A binder for this site on the YhcH/YjgK/YiaL family protein from Synergistales has to suit a chemically mixed surface, where greasy side chains on strands and loops lie among acids, arginines and exposed backbone.

Target sequence: MIRTTVTEINRYFCLGRGIKLAVDFIKNSDLASLPPGRYPIDGAKVFALIQEVRTIFSEEALFENHFRSADLQMTISGEECVGYCPVAKLIKSGSYNEATDVQNYTGQADCIMQNKANESVSIFFPEDGHQPYVTRDISQPIKKIVVRINMEYIDS

Starting minibinder: MIELEELDPAVRKMVEEIADEAEKHRRFYAADMPDDDGEEVRFMVYRSLDGDVYADFDDGRLVKVR

Predicted structure:
Amino acid sequence: MIRTTVTEINRYFCLGRGIKLAVDFIKNSDLASLPPGRYPIDGAKVFALIQEVRTIFSEEALFENHFRSADLQMTISGEECVGYCPVAKLIKSGSYNEATDVQNYTGQADCIMQNKANESVSIFFPEDGHQPYVTRDISQPIKKIVVRINMEYIDS
Amino acid sequence: MIELEELDPAVRKMVEEIADEAEKHRRFYAADMPDDDGEEVRFMVYRSLDGDVYADFDDGRLVKVR
């Protein structure tokens, strides 16, 4: 996984055009004003999710990955933590869903990262289990963006 | 807003399955699948801050699932 900031993210444009598309959307949008929803960037291959959710404690949260996509994530407002663990260390929970491109997992985070709103950016690849929407203190509302990038848009 | 029963059967089944996961784990899911006619349907299933579960489609359809 990649852990960076909005000010440093341009150094990762070399990973593929999907990263540039995601960053351009983030920098060219008034994210605070966008209602929750799904926003196409390049059809079904690159799209943004604007989410308003309540945080939950990490003990109650599942890990997830995507088999065909990377996630580029940033908190827009509120206090969010995200748990990280390589999926090789996690235990599958339920079946892979083709429509959502989601596999859920149970296990323990290798680390829990606290996001700074409009600053912290994480990129999770298919090998990266991530546990979003987490709090260590109080369940509260957050707003975030997730840009899902089909791996064909990532050079490897 | 439309009723859940107005969705194509395959889409409705997937929406209900995702809604169960969204309600249980307070998660948001984006989905892309063909409908019964083979047309690609794109939507997001989420639990609102008020606790209701919605399916919000790219074509403007909105369904209250729970």

The structures, like every gain, loss and tie below, are computational estimates, not measurements. Swaps were always made in the binder, and each design was built from and compared with the incumbent, the best so far.

The first design swapped D to M at position 32, R to H at 47, L to R at 49 and D to Q at 58, and ranked far lower. Binder D32 had hydrogen-bonded with target A99, backbone to backbone, while D58 paired with target R38. No reliable pose emerged, leaving the cause open.

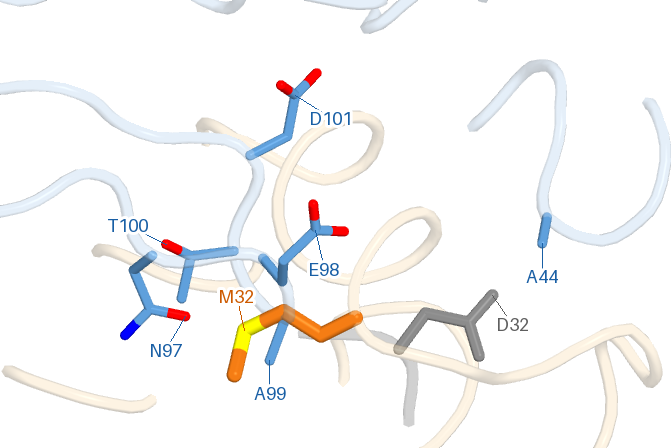
D to M at position 32, overlaid on the earlier pose, with the old side chain gray, the new orange, and target residues including E98, A99 and T100 blue. In every panel, a dashed line is a polar contact in that particular model; the description keeps to bonds found in a majority of the models.

With F to D at position 28, M to D at 44 and L to A at 49, predicted affinity rose, making this the incumbent. Loop positions 28 and 49 gave up packing, but D44, on the second strand, traded contact with target G37 and L49 for a salt bridge to R38. Binder A31 and D32 also engaged that arginine as D58 let go, and R26 paired with target E60. These polar gains may have outweighed the losses.

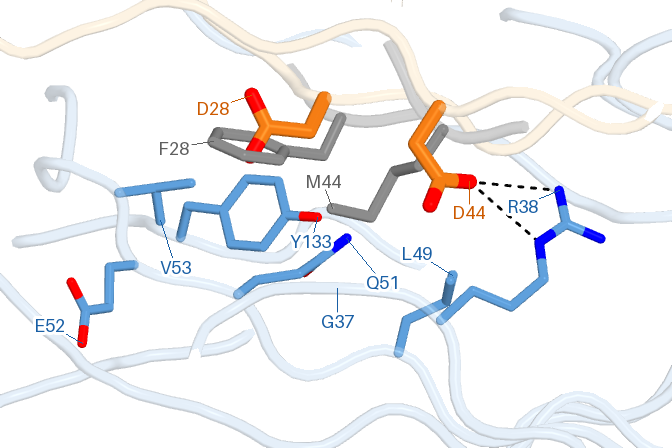
M to D at position 44 and F to D at 28, beside target R38, L49 and Q51.

Swapping I to Q at position 18, R to K at 26, R to P at 27 and A to E at 30 was predicted to destabilize the complex greatly. The binder could not be placed confidently. Proline cannot reproduce R27's salt bridge to target E64, and glutamate probably suited the greasy target F47 and L49 poorly.

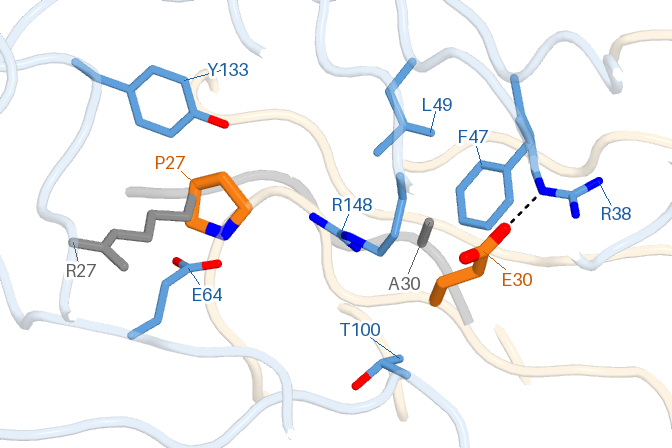
R to P at position 27 and A to E at 30, with target F47, L49 and E64.

R to V at position 27, A to L at 31 and D to F at 32 ranked much lower, without a trustworthy pose. The swaps removed the charged partners of target E64 and R38 and added bulk beside target A99, any of which could have hurt.

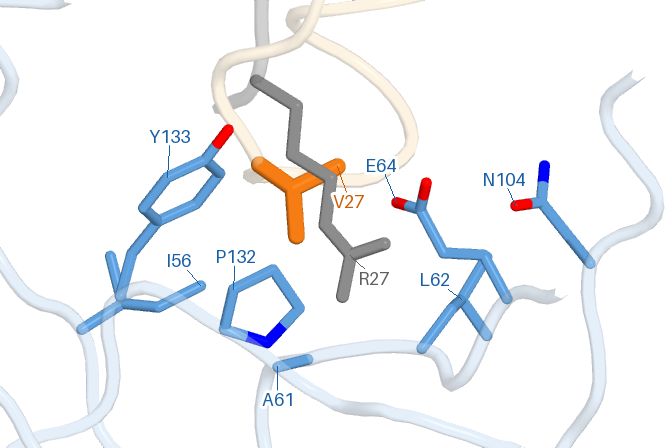
R to V at position 27, near target L62, E64 and Y133.

After D to E at position 32 alone, predicted affinity fell steeply. This first-strand residue kept its backbone bond to target A99 but lost its salt bridge to R38. Since the charge was unchanged, the extra methylene presumably fitted poorly.

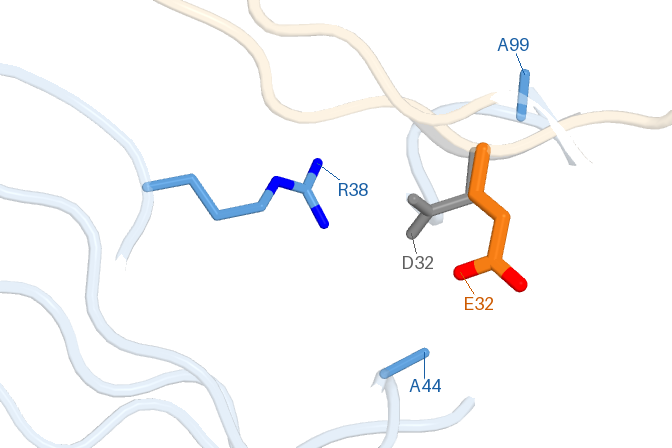
D to E at position 32, with target R38, A44 and A99.

R to L at position 42 was predicted to stabilize the complex and was carried forward. On the second strand, arginine had held a positive charge near target R38, whereas leucine nestled against R38 and A44. Relieved repulsion and added packing probably both helped. Binder D32 lost its salt bridge here too, so that bridge was apparently dispensable.

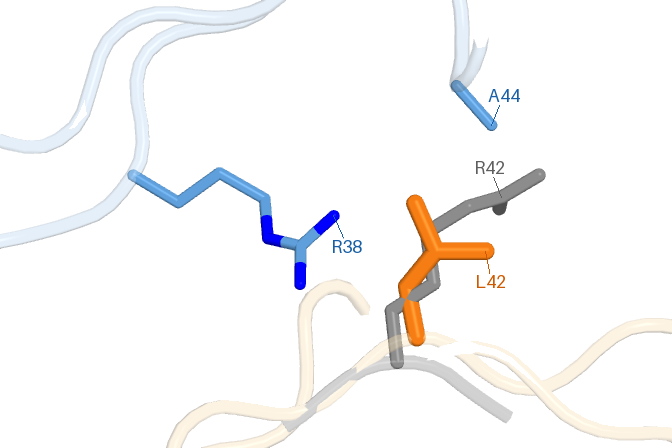
R to L at position 42, beside target R38 and A44.

The next design swapped D to F at position 28, D to S at 44, R to M at 47 and A to L at 49; it ranked higher and became the incumbent. Where aspartate had only grazed the surface, F28 lay against target G37, L49 and Q51. Binder L49 reached target E52, V53 and P141 and made a backbone hydrogen bond to R54. Target R38 lost binder D44 and A31 but regained D58, and binder R26 lost its salt bridge. Restored loop packing plausibly drove the gain, though no swap was isolated.

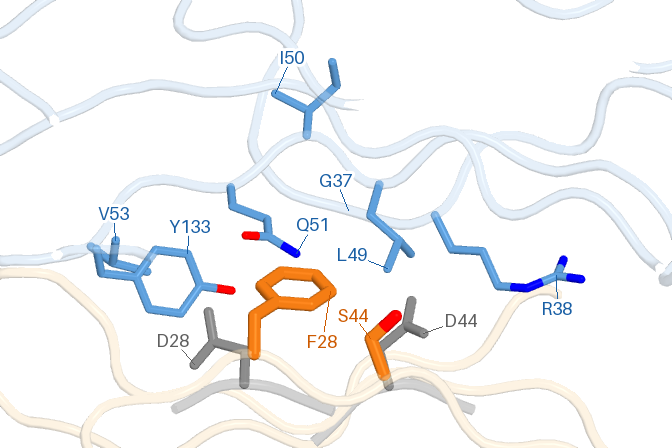
D to F at position 28 and D to S at 44, with target G37, R38, L49 and Q51.

Combining R to Y at position 26, A to G at 30, L to A at 49 and D to G at 58 was expected to give a much weaker binder. Position 26 left target I56, position 30 loosened from target F47 and L49, and positions 49 and 58 lost steady contact. The smaller residues probably left too much surface uncovered.

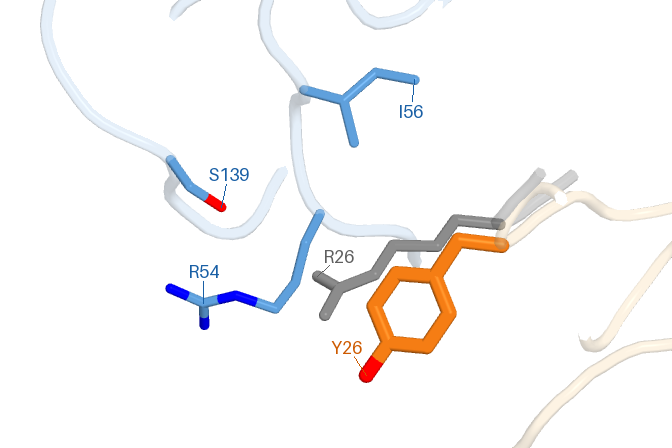
R to Y at position 26, near target R54, I56 and S139.

A to S at position 31, D to P at 32, E to G at 40 and D to N at 58 ranked far lower. No dependable pose was found. Proline lacks an amide hydrogen and may have disrupted backbone pairing with target A99, while asparagine removed a charge facing target R38.

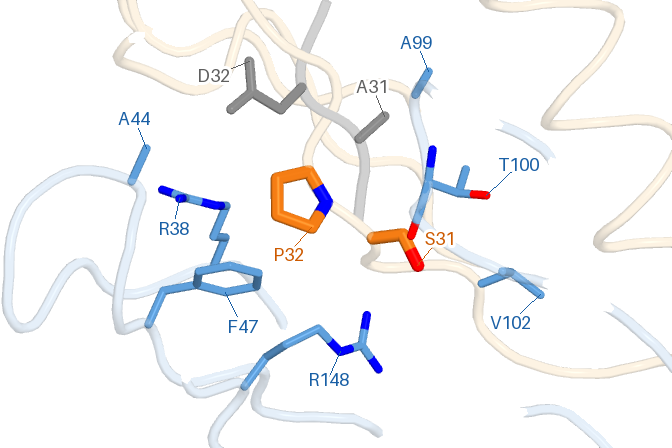
D to P at position 32 and A to S at 31, overlaid on the earlier pose near target R38, A99 and T100.

With F to I at position 28, D to L at 32, L to Q at 42 and D to H at 58, predicted affinity fell sharply. The modelled binder moved to another surface, with I28 against target Y12 and L15, and H58 hydrogen-bonding to target E8, R11 and Y12. Those contacts apparently could not replace the original interface.

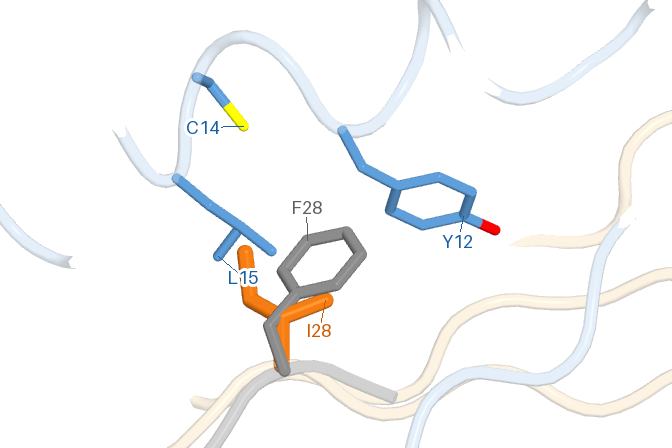
F to I at position 28, with the old binder overlaid on the new pose near target Y12, C14 and L15.

L to I at position 42 ranked about level, and the incumbent stayed. Isoleucine kept contact with target R38 but not A44, while binder Y29 and D58 shed some packing. Either aliphatic shape seemed acceptable.

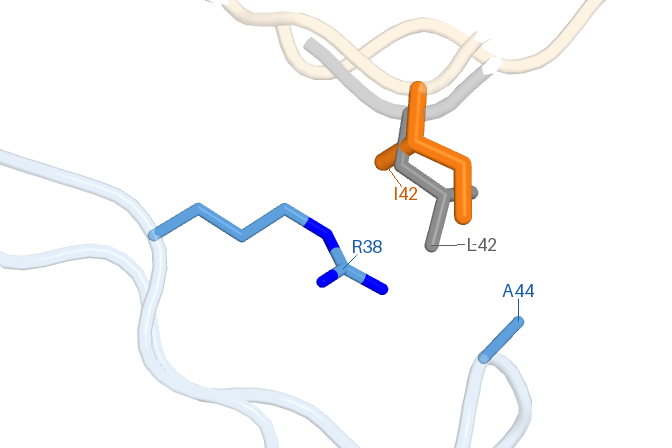
L to I at position 42, beside target R38 and A44.

The single swap H to L at position 25 was predicted to destabilize the complex severely. This helix histidine had rested on target L62, yet leucine, seemingly a natural partner, yielded no credible pose. The ring's shape or polarity may have mattered; the contacts did not reveal why.

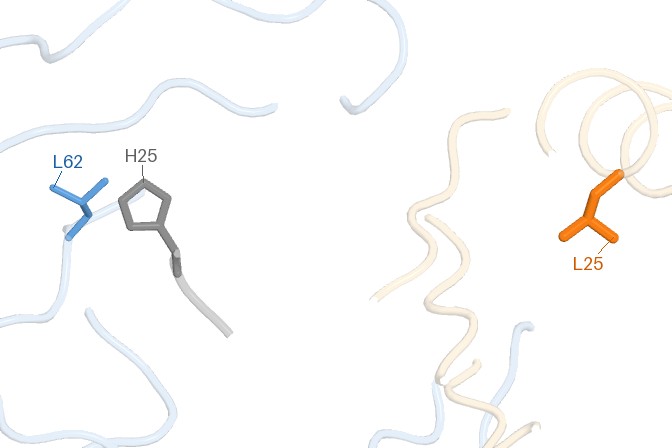
H to L at position 25, overlaid on the earlier pose beside target L62.

M to K at position 14, I to H at 18 and F to V at 28 ranked far below the incumbent, with placement uncertain. The helix residues that had touched target A99 and T100 became polar, and the loop lost its aromatic ring, plausibly weakening both patches.

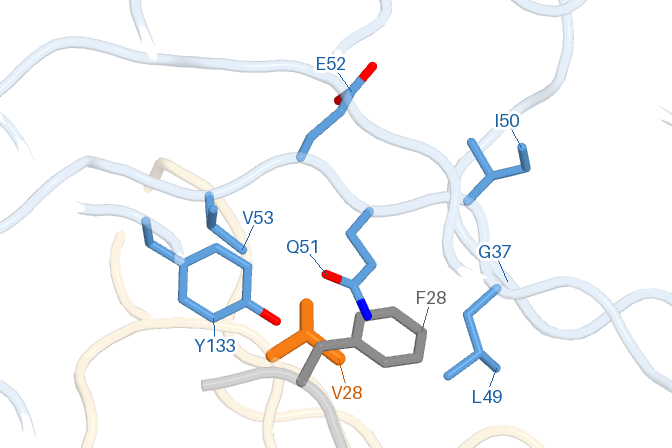
F to V at position 28, overlaid on the earlier pose near target G37, L49 and Q51.

Swapping D to S at position 8, P to L at 34, L to I at 42 and D to N at 52 left predicted affinity essentially unchanged, and the incumbent remained. Positions 8, 34 and 52 had no lasting target contact before or after. I42 still met target R38, although binder L49 lost its bond to target R54.

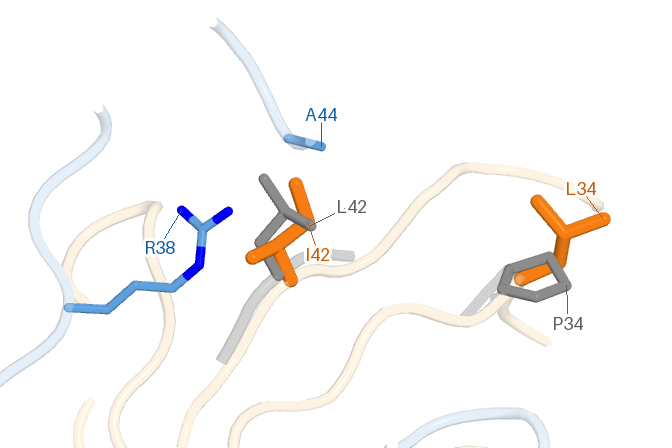
L to I at position 42 and P to L at 34, with target R38 and A44.

A design with R to V at position 27, Y to M at 29 and A to L at both 30 and 31 was expected to be a far weaker binder. Its pose was unresolved. Valine could not replace R27's bonds to target L62 and E64, and leucines may have crowded the alanines' places against target F47, L49 and A99.

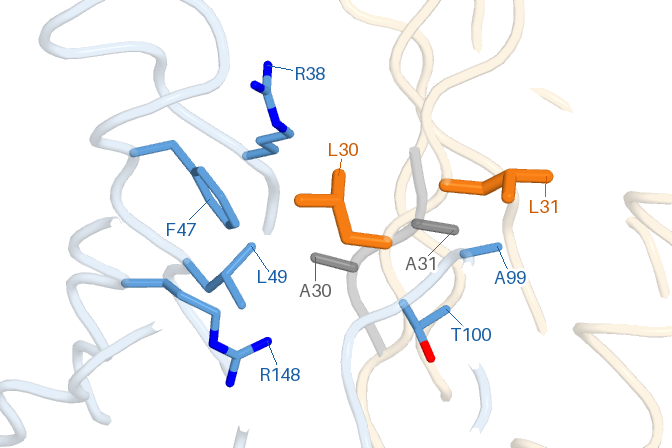
A to L at positions 30 and 31, near target F47, L49 and A99.

M to I at position 14, Y to S at 29, S to T at 44 and L to Y at 49 ranked much lower and gave no convincing pose. Serine offered little to replace Y29's packing against target T100 and V102, and tyrosine may have fitted poorly beside target V53 and P141.

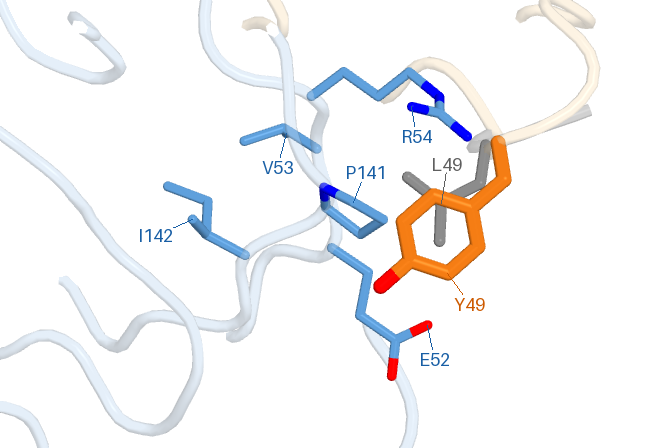
L to Y at position 49, with target E52, V53, R54 and P141.

Following D to N at position 32, L to K at 49 and V to L at 53, predicted affinity fell a long way. N32 preserved the backbone bond to target A99, and position 53 stayed off the interface. Lysine lost all of leucine's steady contacts, a plausible cause, though the missing charge at 32 could also have contributed.

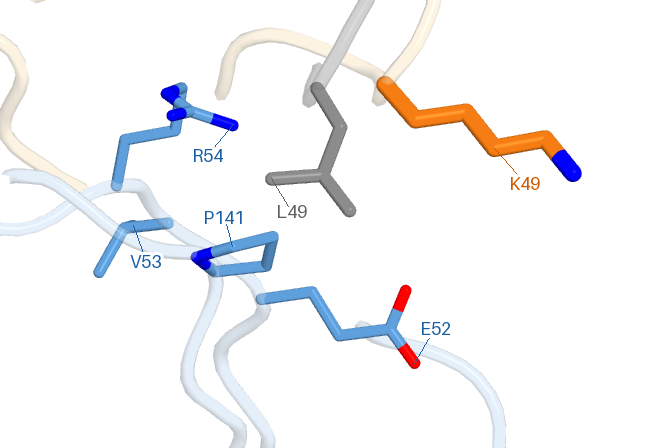
L to K at position 49, with target E52, V53, R54 and P141.

Y to V at position 29 ranked about the same and was not adopted. Valine retained target T100 but lost V102; binder M14 gained target N97, while A31 slipped off target A99. This strand position apparently did not require a ring.

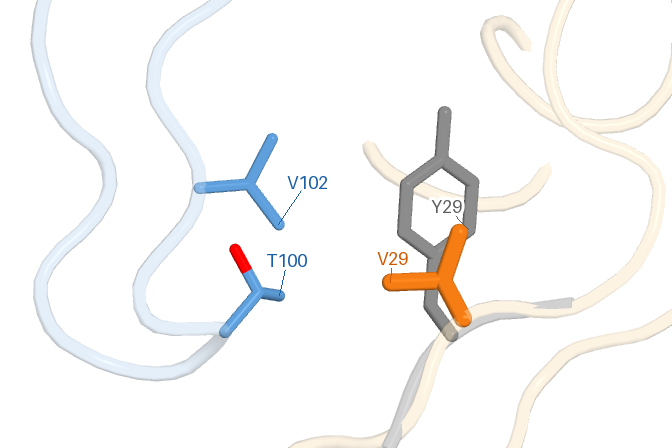
Y to V at position 29, beside target T100 and V102.

The seventh design was the best overall, ranking far higher than the start, with a confidently predicted interface. Its net swaps were R to L at position 42, M to S at 44 and R to M at 47.

Final sequence: MIELEELDPAVRKMVEEIADEAEKHRRFYAADMPDDDGEEVLFSVYMSLDGDVYADFDDGRLVKVR

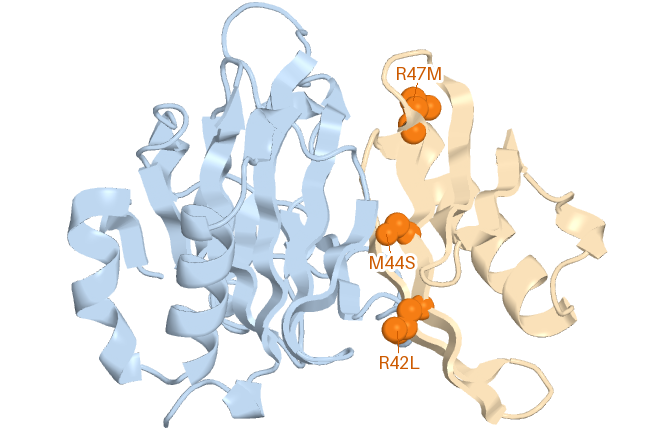
The final complex, with the target pale blue, the binder pale orange and side chains differing from the start as orange spheres.

The predictions favored an interface carried by binder positions 25 to 32: histidine at 25 against target L62, arginine at 27 pairing with target E64, phenylalanine at 28, alanines at 30 and 31, and aspartate at 32 beside target A99. Position 29 accepted tyrosine or valine. Around that core, they favored nonpolar helix residues at 14 and 18, leucine at 49 and, facing target R38, leucine or isoleucine at 42 with aspartate at 58. Only positions 25, 29, 32 and 42 were tested singly, so the other preferences are more tentative. The clearest things to avoid were arginine at 42, glutamate at 32 and leucine at 25; combined swaps also argued against proline in the core and bulk at 30 and 31.